Biochemist: Which surface of the target, phosphopantetheine adenylyltransferase from Actinomycetes, does this antibody Fv cover?

The target is: MSTVVCPGSFDPLTYGHVDIVRRAAQLFDNVIVCVAHNPNKQGLFTVAERLEILQEEFSDIPNVTSDSFAGLLVDYCTNVEACAVVKGIRSNQDYEYELPMAHVNKQLSGIDTIFLPTSPELSFISSSVVKEVVRFGGDASGLVPPIVLKKLLKRL

The starting design is: VH: EVQLVESGGGLVQPGRSLRLSCTTSGFNFIGHVISWFRQAPGKGLEWVGFIFIKLAGGTAEYAAFVKGRFTISRDDSRSIAYLQMTSLKPEDTAVYYCSRIEFDDEIVEYWGQGTLVTVSS VL: DILMTQTPLSLSVTPGQPASISCKSSQSLDLSIVLPVLYWYLQKPGQSPQLLIYEVTNRSSGVPERFSGSGSGTDFTLKIRRVEAEDVGVYYCMQLIKGRITFGQGTKVEIK

Modelled complex:
Amino acid sequence: MSTVVCPGSFDPLTYGHVDIVRRAAQLFDNVIVCVAHNPNKQGLFTVAERLEILQEEFSDIPNVTSDSFAGLLVDYCTNVEACAVVKGIRSNQDYEYELPMAHVNKQLSGIDTIFLPTSPELSFISSSVVKEVVRFGGDASGLVPPIVLKKLLKRL
Amino acid sequence: EVQLVESGGGLVQPGRSLRLSCTTSGFNFIGHVISWFRQAPGKGLEWVGFIFIKLAGGTAEYAAFVKGRFTISRDDSRSIAYLQMTSLKPEDTAVYYCSRIEFDDEIVEYWGQGTLVTVSS
Amino acid sequence: DILMTQTPLSLSVTPGQPASISCKSSQSLDLSIVLPVLYWYLQKPGQSPQLLIYEVTNRSSGVPERFSGSGSGTDFTLKIRRVEAEDVGVYYCMQLIKGRITFGQGTKVEIK
């Protein structure tokens, strides 16, 4: 039984993230979508709110579970016995940023990182794009799932 | 390196039209709102308008003084934003700037150098 | 649209002395949904405007600690603890509520 971890800040969750998680759920036996929490940084949503969003969005997929962690990703992955980390790649710039971390994680714990290219139509979507659109008063309904949009509108 | 370069300014007679371009590089243009500002000689900054990304509808918003005469558009394939100005008046004389603001962990903003539009007979 | 009123419009400061600029909005910027939408810009002579303070209090990257922002509701303040020669220029407050941007009139800061 293969278990993979899809880590991220998910602040907020976007359709780009959803695409990667759903595709990972088709490729592996179990997927843990895991909020990487930095206690020194205030996000748009609290960790509890991010977990609520993840739980609702992926409630229709029986092999997806949600969790959060602080500290090292490799320690979390070892603790949950994950065989790999899955990350979405939107661009060469994403790959250049992620590749050194993947090498370090492999050396520290033996865990491999699997990169999935985002679907072309979703490659322009990121949490920062969502925040920008929202701050200018724009319509984020094409960028984020309905549960995220509902929570964003309450904060706007 | 993030760059925005305005072009298309110059001397134009009242009542005529002029199209300004904001040529961008060094960032993913498709994912960013592009804003236009102006500054008349010896005057303060004034917002002209902005355009949303296509994924958010691709619509533009304008300041009240500009509505109806100016149109903002974007060409995502070329990473260029445009300001189409029509029915120009002497009071439209200004340096025109395009800008984007990066919303991530920190807020960082980028401005072009500006292009001068002079509306005079 | 929301009117932004700056005072003073001009300020002459002895180097090393503090400076304070007030910005008042015609309606409250404390929206229950939207985070603080008040920004401060500096335009140095011959340059494009640059962001100093975002969301009322946060210094933009590379902005010296001598700059600080404060305020809420309709009343906002930019302070420069010790003015330096490089701080000359025109300071603007700006609001961004649902993309409808308005600037204050500007405060010209000069060294005596």

Structural biologist: Mainly a helix near the C-terminus, carrying Glu132, Val133 and Arg135 and ending at Phe136, plus the neighbouring loops. Numbering runs sequentially along each chain, without an antibody scheme. All structures and outcomes here are computed rather than measured, so real binding may differ.

Biochemist: Is heavy-chain Asn28Arg with light-chain Leu96Ile expected to increase affinity?

Structural biologist: No, a decrease is expected. Asn28 in CDR-H1 rests against the target's Phe124, and Leu96 in CDR-L3 against its Phe136. With a long cation at one site and altered branching at the other, the complex has no reliable placement. Either swap could be responsible.

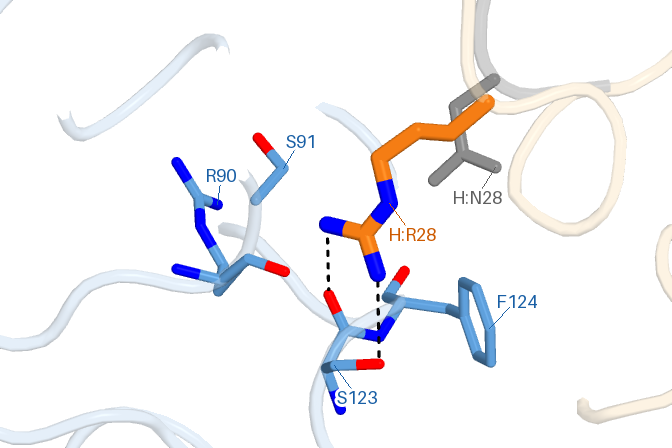
Heavy-chain Asn28Arg near the target's Ser123 and Phe124, with the old side chain gray, the new one orange and target residues blue. Here and below, any dashes link polar atoms that lie close in one sampled model; a bond that most other predictions lack is treated as absent in the text.

Biochemist: Would light-chain Ile101Leu outcompete the incumbent, our best design so far?

Structural biologist: Plausibly not; they look evenly matched in the prediction. Either isomer at this CDR-L3 position only grazes the target's Phe136, so the incumbent stays.

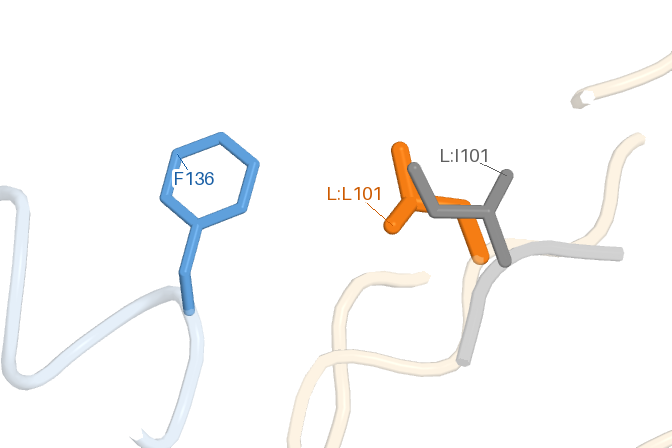
Light-chain Ile101Leu beside the target's Phe136.

Biochemist: Is a candidate with heavy-chain Ser35Asn and light-chain Glu55Gln a stronger binder?

Structural biologist: No, it is predicted to be much weaker. Ser35 in CDR-H1 brushes the target's Phe136, while Glu55 in CDR-L2 forms a salt bridge with its Arg135. The candidate has no dependable pose. Neutral glutamine cannot supply that charge pairing, a plausible cause, though the larger asparagine may also contribute.

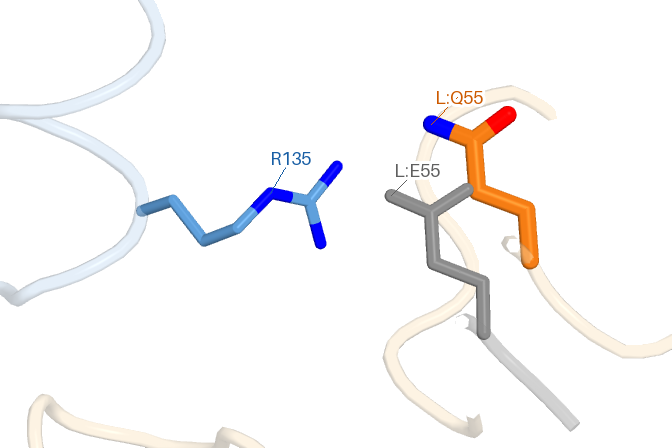
Light-chain Glu55Gln beside the target's Arg135.

Biochemist: Is heavy-chain Ile101Leu predicted to bind more strongly?

Structural biologist: No, it appears to bind far more weakly. This CDR-H3 isoleucine scarcely reaches the target's Glu132, yet leucine leaves the docking uncertain. The contacts don't explain that; perhaps the beta-branched side chain supports the loop's shape.

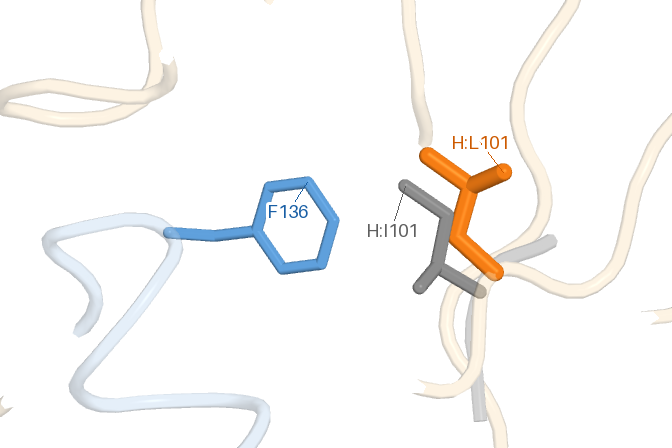
Heavy-chain Ile101Leu near the target's Phe136.

Biochemist: If the incumbent acquires heavy-chain Phe50Tyr and light-chain Val34Leu, which way does predicted binding move?

Structural biologist: Sharply downward, most likely. Phe50 in CDR-H2 lies against the target's Phe136, and Val34 in CDR-L1 makes a backbone hydrogen bond with its Arg155. No convincing complex emerges after the swaps. The added hydroxyl or the longer leucine might fit poorly, but their effects can't be separated.

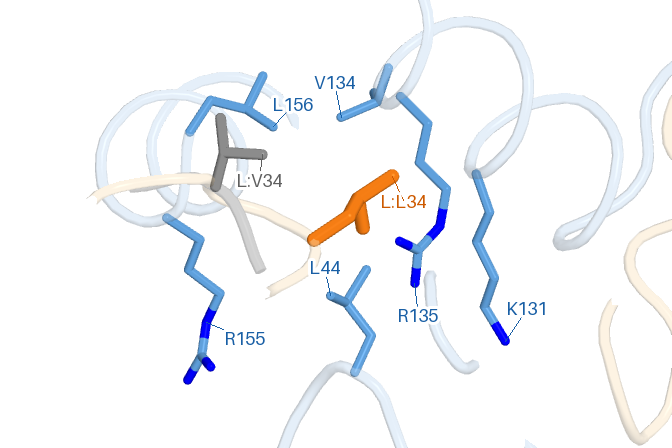
Light-chain Val34Leu, laid onto the earlier design's pose, near the target's Val134, Arg155 and Leu156.

Biochemist: Is light-chain Gly99Lys expected to raise affinity?

Structural biologist: Yes, an increase is expected. Gly99 in CDR-L3 hydrogen-bonds backbone to backbone with the target's Phe136; lysine instead settles against its Gly137, just past the helix. Heavy-chain Leu55 also gains contact with the target's Phe124, and light-chain Ile33 with its Val134. I infer that added packing and a small resettling of the interface outweigh the hydrogen bond. This becomes the incumbent.

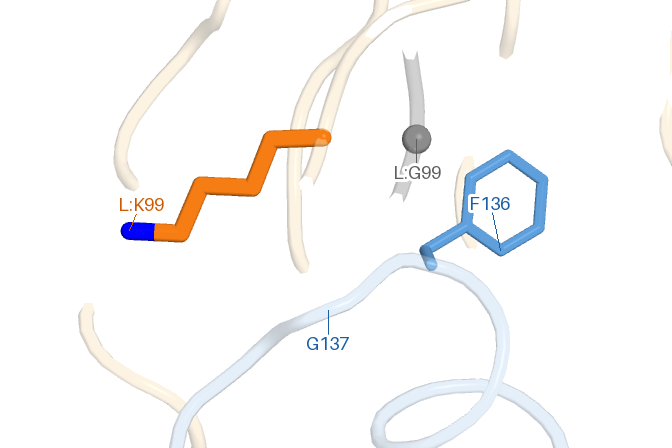
Light-chain Gly99Lys beside the target's Phe136 and Gly137.

Biochemist: Would light-chain Leu35Phe outcompete that design?

Structural biologist: Yes, the prediction suggests it would. In the incumbent, this CDR-L1 leucine has no consistent partner. Phenylalanine reaches the target's Leu44, Lys131, Val134 and Arg135. Lysine and arginine have hydrocarbon stems, so this patch offers a ring considerable nonpolar surface. That apparently outweighs light-chain Ile33 losing the target's Val134 and Arg155, and the swap is kept.

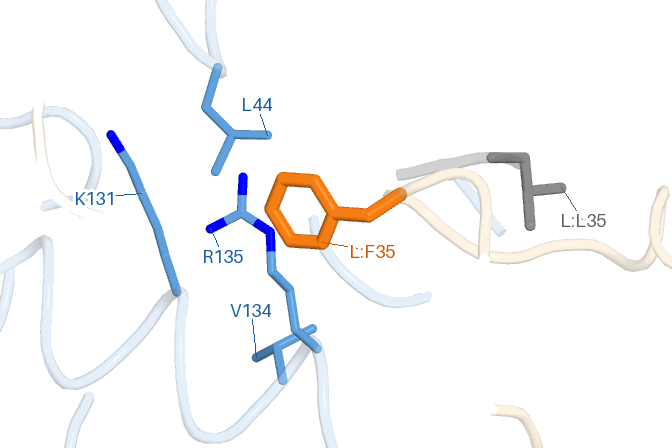
Light-chain Leu35Phe, with the old binder laid onto the new pose, among the target's Leu44, Lys131, Val134 and Arg135.

Biochemist: Is the heavy-chain Phe52Asn candidate a stronger binder?

Structural biologist: No, it is modelled as much weaker. Phe52 in CDR-H2 covers the target's Phe136, Gly137 and Gly138. Asparagine instead hydrogen-bonds to the backbone at Val133 and Phe136. Its heavy-chain neighbours Ile53 and Ala56 gain contacts, but heavy-chain His32 loses packing with the target's Glu132, and light-chain Phe35 with its Val134. The new hydrogen bonds seem a poor substitute for nonpolar cover.

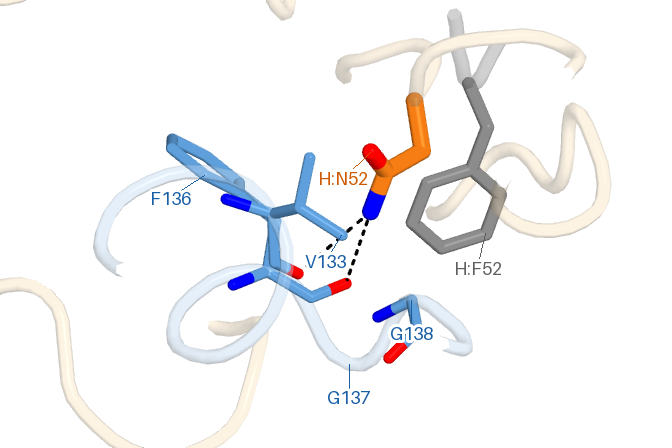
Heavy-chain Phe52Asn beside the target's Val133, Phe136, Gly137 and Gly138.

Biochemist: Is light-chain Leu96Pro predicted to bind more tightly?

Structural biologist: No, it appears to bind far more weakly. Leucine presses against the target's Phe136, whereas with proline the binding arrangement is unresolved. Proline has less reach and constrains the backbone, so it may both loosen that packing and distort CDR-L3.

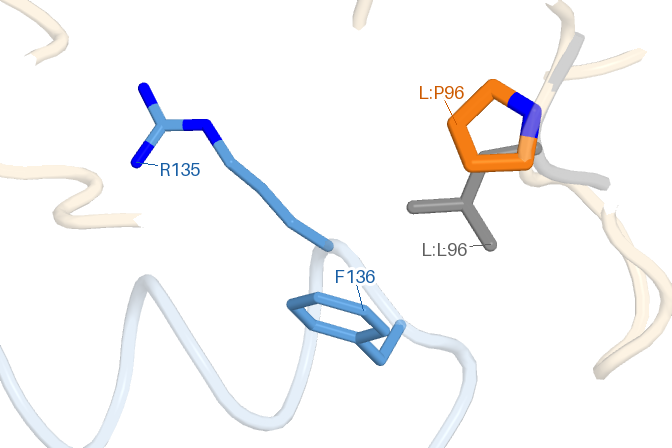
Light-chain Leu96Pro, laid onto the earlier design's pose, near the target's Arg135 and Phe136.

Biochemist: With heavy-chain Asn28Ile and light-chain Phe35Gln, which way does modelled binding go?

Structural biologist: Downward, most likely. Isoleucine lies against the target's Phe124, which Asn28 only skims in the incumbent. But polar glutamine holds none of the ring's contacts with the target's Leu44, Lys131, Val134 and Arg135. That loss is the likelier cause, although the swaps come together.

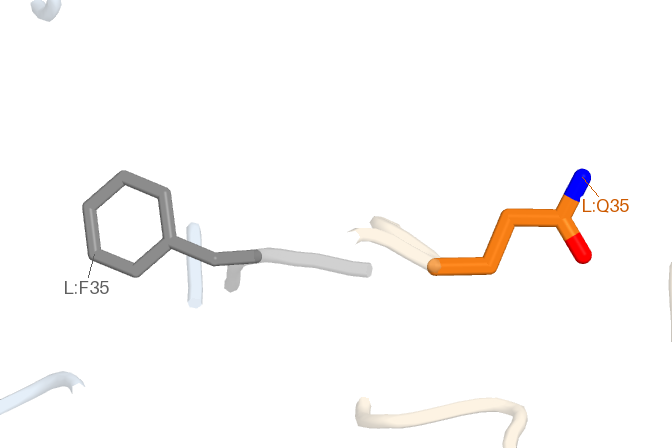
Light-chain Phe35Gln, with the old binder laid onto the new pose and no target residue close enough to draw.

Biochemist: Are heavy-chain Ala56Tyr and light-chain Glu55Trp together expected to increase affinity?

Structural biologist: No, a large decrease is expected. Ala56 in CDR-H2 sits against the target's Val133, and Glu55 pairs with its Arg135. With bulky aromatics at both positions, no trustworthy pose is found. Crowding, loss of the salt bridge, or both could account for it.

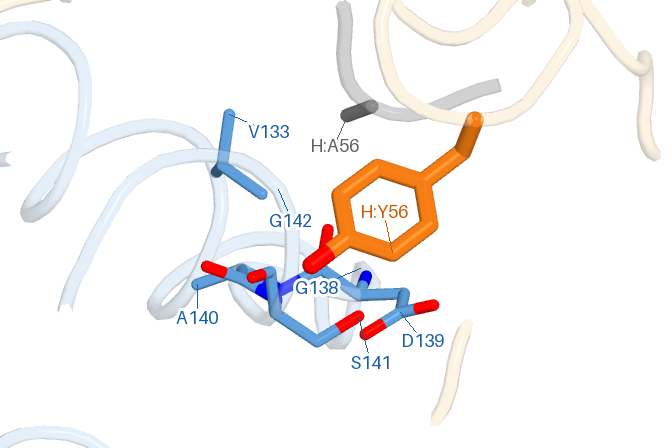
Heavy-chain Ala56Tyr, laid onto the earlier design's pose, near the target's Val133, Gly138 and Asp139.

Biochemist: Would heavy-chain Gly31Ile with light-chain Leu31Asp outcompete the incumbent?

Structural biologist: Yes, going by the prediction, it plausibly would. Gly31 in CDR-H1 hardly meets the target's Val129 and Glu132, while isoleucine nestles against its Phe124 and Val129. In CDR-L1, aspartate gives up leucine's faint touch on the target's Leu156. Light-chain Val34 gains the target's Val134, and heavy-chain Leu55 loses its Leu143. The new hydrophobic packing is an appealing explanation, but neither swap is isolated. Both are carried forward.

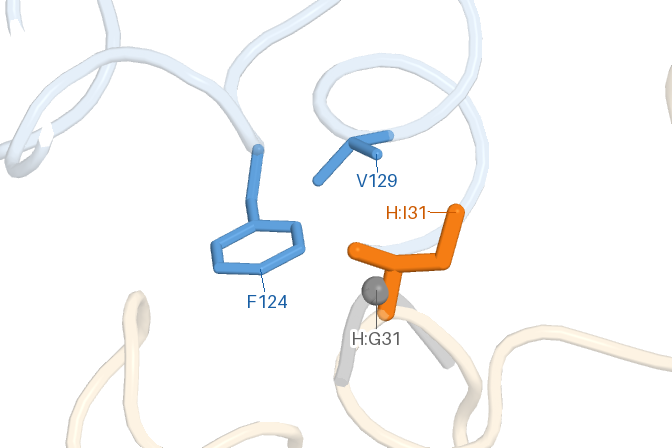
Heavy-chain Gly31Ile beside the target's Phe124 and Val129.

Biochemist: Is the heavy-chain Ile53Val candidate a stronger binder?

Structural biologist: No, it is predicted to be weaker. Ile53 in CDR-H2 fits against the target's Val133, and valine, a carbon shorter, only just reaches it. Heavy-chain Leu55 picks up the target's Ile125, light-chain Val34 trades Arg155 for Leu152, and light-chain Ser32 loses Leu156. The extra reach seems to matter for seating the binder on the helix.

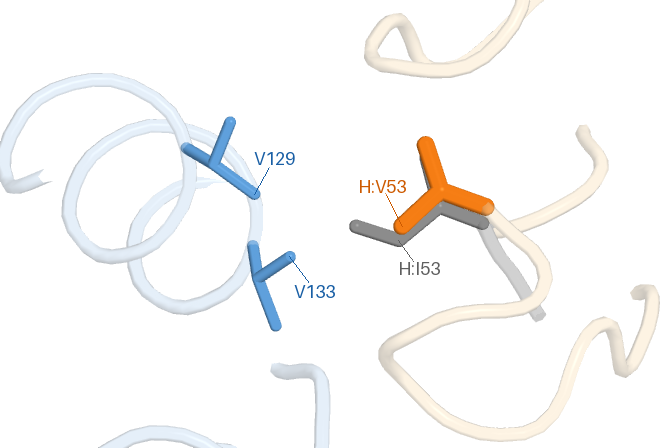
Heavy-chain Ile53Val beside the target's Val129 and Val133.

Biochemist: Is heavy-chain Phe103Trp predicted to bind more strongly?

Structural biologist: No, it appears comparable. Phe103 in CDR-H3 spans the target's Glu132, Arg135 and Phe136. Tryptophan keeps Glu132 and Arg135 but lets go of Phe136. The larger ring seems tolerated without adding anything, so phenylalanine stays.

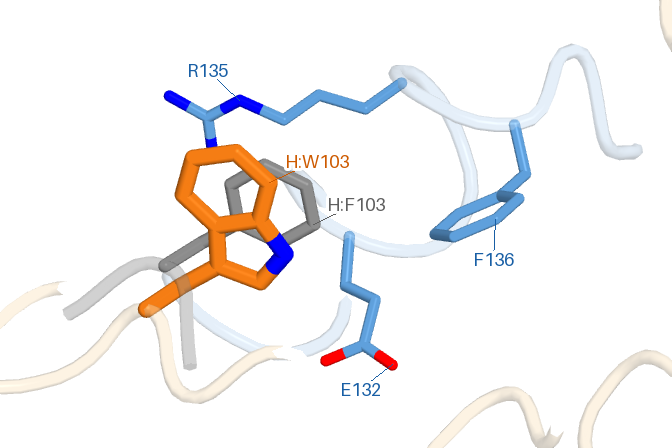
Heavy-chain Phe103Trp beside the target's Glu132, Arg135 and Phe136.

Biochemist: If the incumbent acquires light-chain Glu55Tyr, where does computed binding move?

Structural biologist: Steeply downward, most likely. Tyrosine hydrogen-bonds to the target's Arg135 and lies against it, but the salt bridge is gone. Heavy-chain Ile101 gains the target's Phe136, and light-chain Ser32 loses its Leu156. This swap stands alone, and it agrees with the candidates carrying glutamine or tryptophan here: Arg135 seems to want a negative charge opposite it.

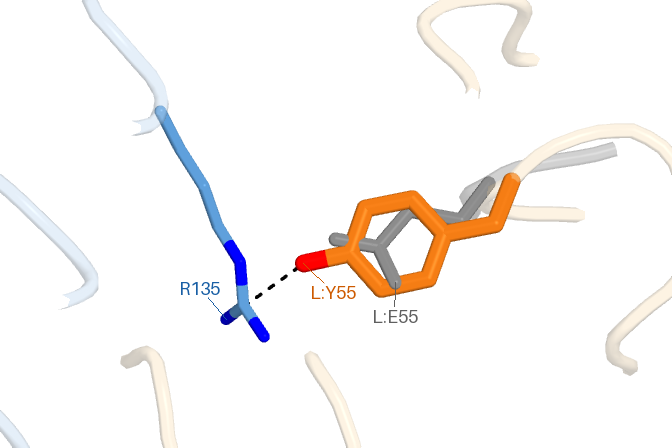
Light-chain Glu55Tyr beside the target's Arg135.

Biochemist: Is heavy-chain Phe52Leu expected to increase affinity?

Structural biologist: No change is expected, and the incumbent stays. Of the ring's partners on the target, Phe136, Gly137 and Gly138, leucine retains only Gly138. Set beside the asparagine result, that suggests this position needs nonpolar bulk, though not necessarily a ring.

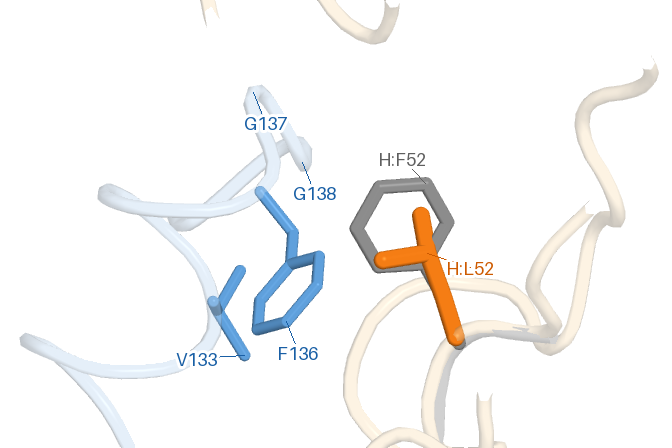
Heavy-chain Phe52Leu beside the target's Val133, Phe136, Gly137 and Gly138.

Biochemist: Which design comes out best overall?

Structural biologist: The one carrying heavy-chain Gly31Ile and light-chain Leu31Asp, Leu35Phe and Gly99Lys. It is predicted to bind far better than the start, with a confidently modelled interface.

Its sequence is: VH: EVQLVESGGGLVQPGRSLRLSCTTSGFNFIIHVISWFRQAPGKGLEWVGFIFIKLAGGTAEYAAFVKGRFTISRDDSRSIAYLQMTSLKPEDTAVYYCSRIEFDDEIVEYWGQGTLVTVSS VL: DILMTQTPLSLSVTPGQPASISCKSSQSLDDSIVFPVLYWYLQKPGQSPQLLIYEVTNRSSGVPERFSGSGSGTDFTLKIRRVEAEDVGVYYCMQLIKKRITFGQGTKVEIK

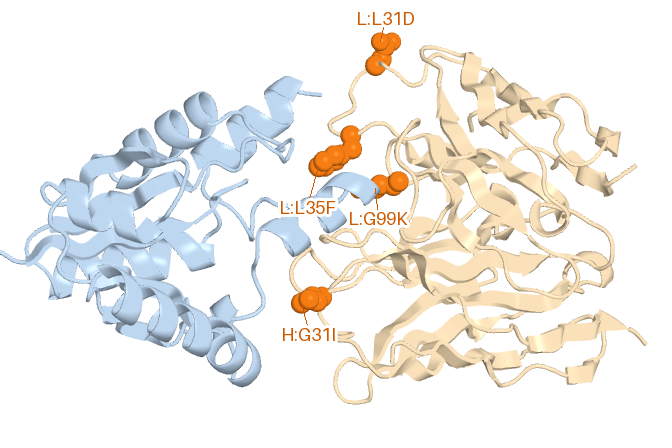
The whole final complex, with the target pale blue, the binder pale orange and side chains that differ from the start as orange spheres.

Biochemist: So what does this target want from a binder?

Structural biologist: The predictions favor nonpolar cover along the helix, with well-placed polar partners. The target's Phe136 is surrounded by heavy-chain Val33, Phe50, Phe52 and Phe103 and light-chain Leu96. Its Arg135 pairs with light-chain Glu55, its Lys41 with heavy-chain Asp105, and its Glu132 takes hydrogen bonds from heavy-chain His32 and the Val33 backbone.

Around that core, they favor phenylalanine at light-chain 35 for the patch by the target's Leu44 and Val134, lysine at light-chain 99 beside its Gly137, and isoleucine at heavy-chain 53 to reach its Val133. Isoleucine at heavy-chain 31, against the target's Phe124 and Val129, is favored together with aspartate at light-chain 31. Leucine serves about as well as phenylalanine at heavy-chain 52, as does tryptophan at heavy-chain 103.

They argue against removing the charge at light-chain 55, putting asparagine at heavy-chain 52 or proline at light-chain 96, and shortening heavy-chain Ile53. They also disfavor leucine at heavy-chain 101, where a seemingly conservative swap is costly despite little direct contact with the target.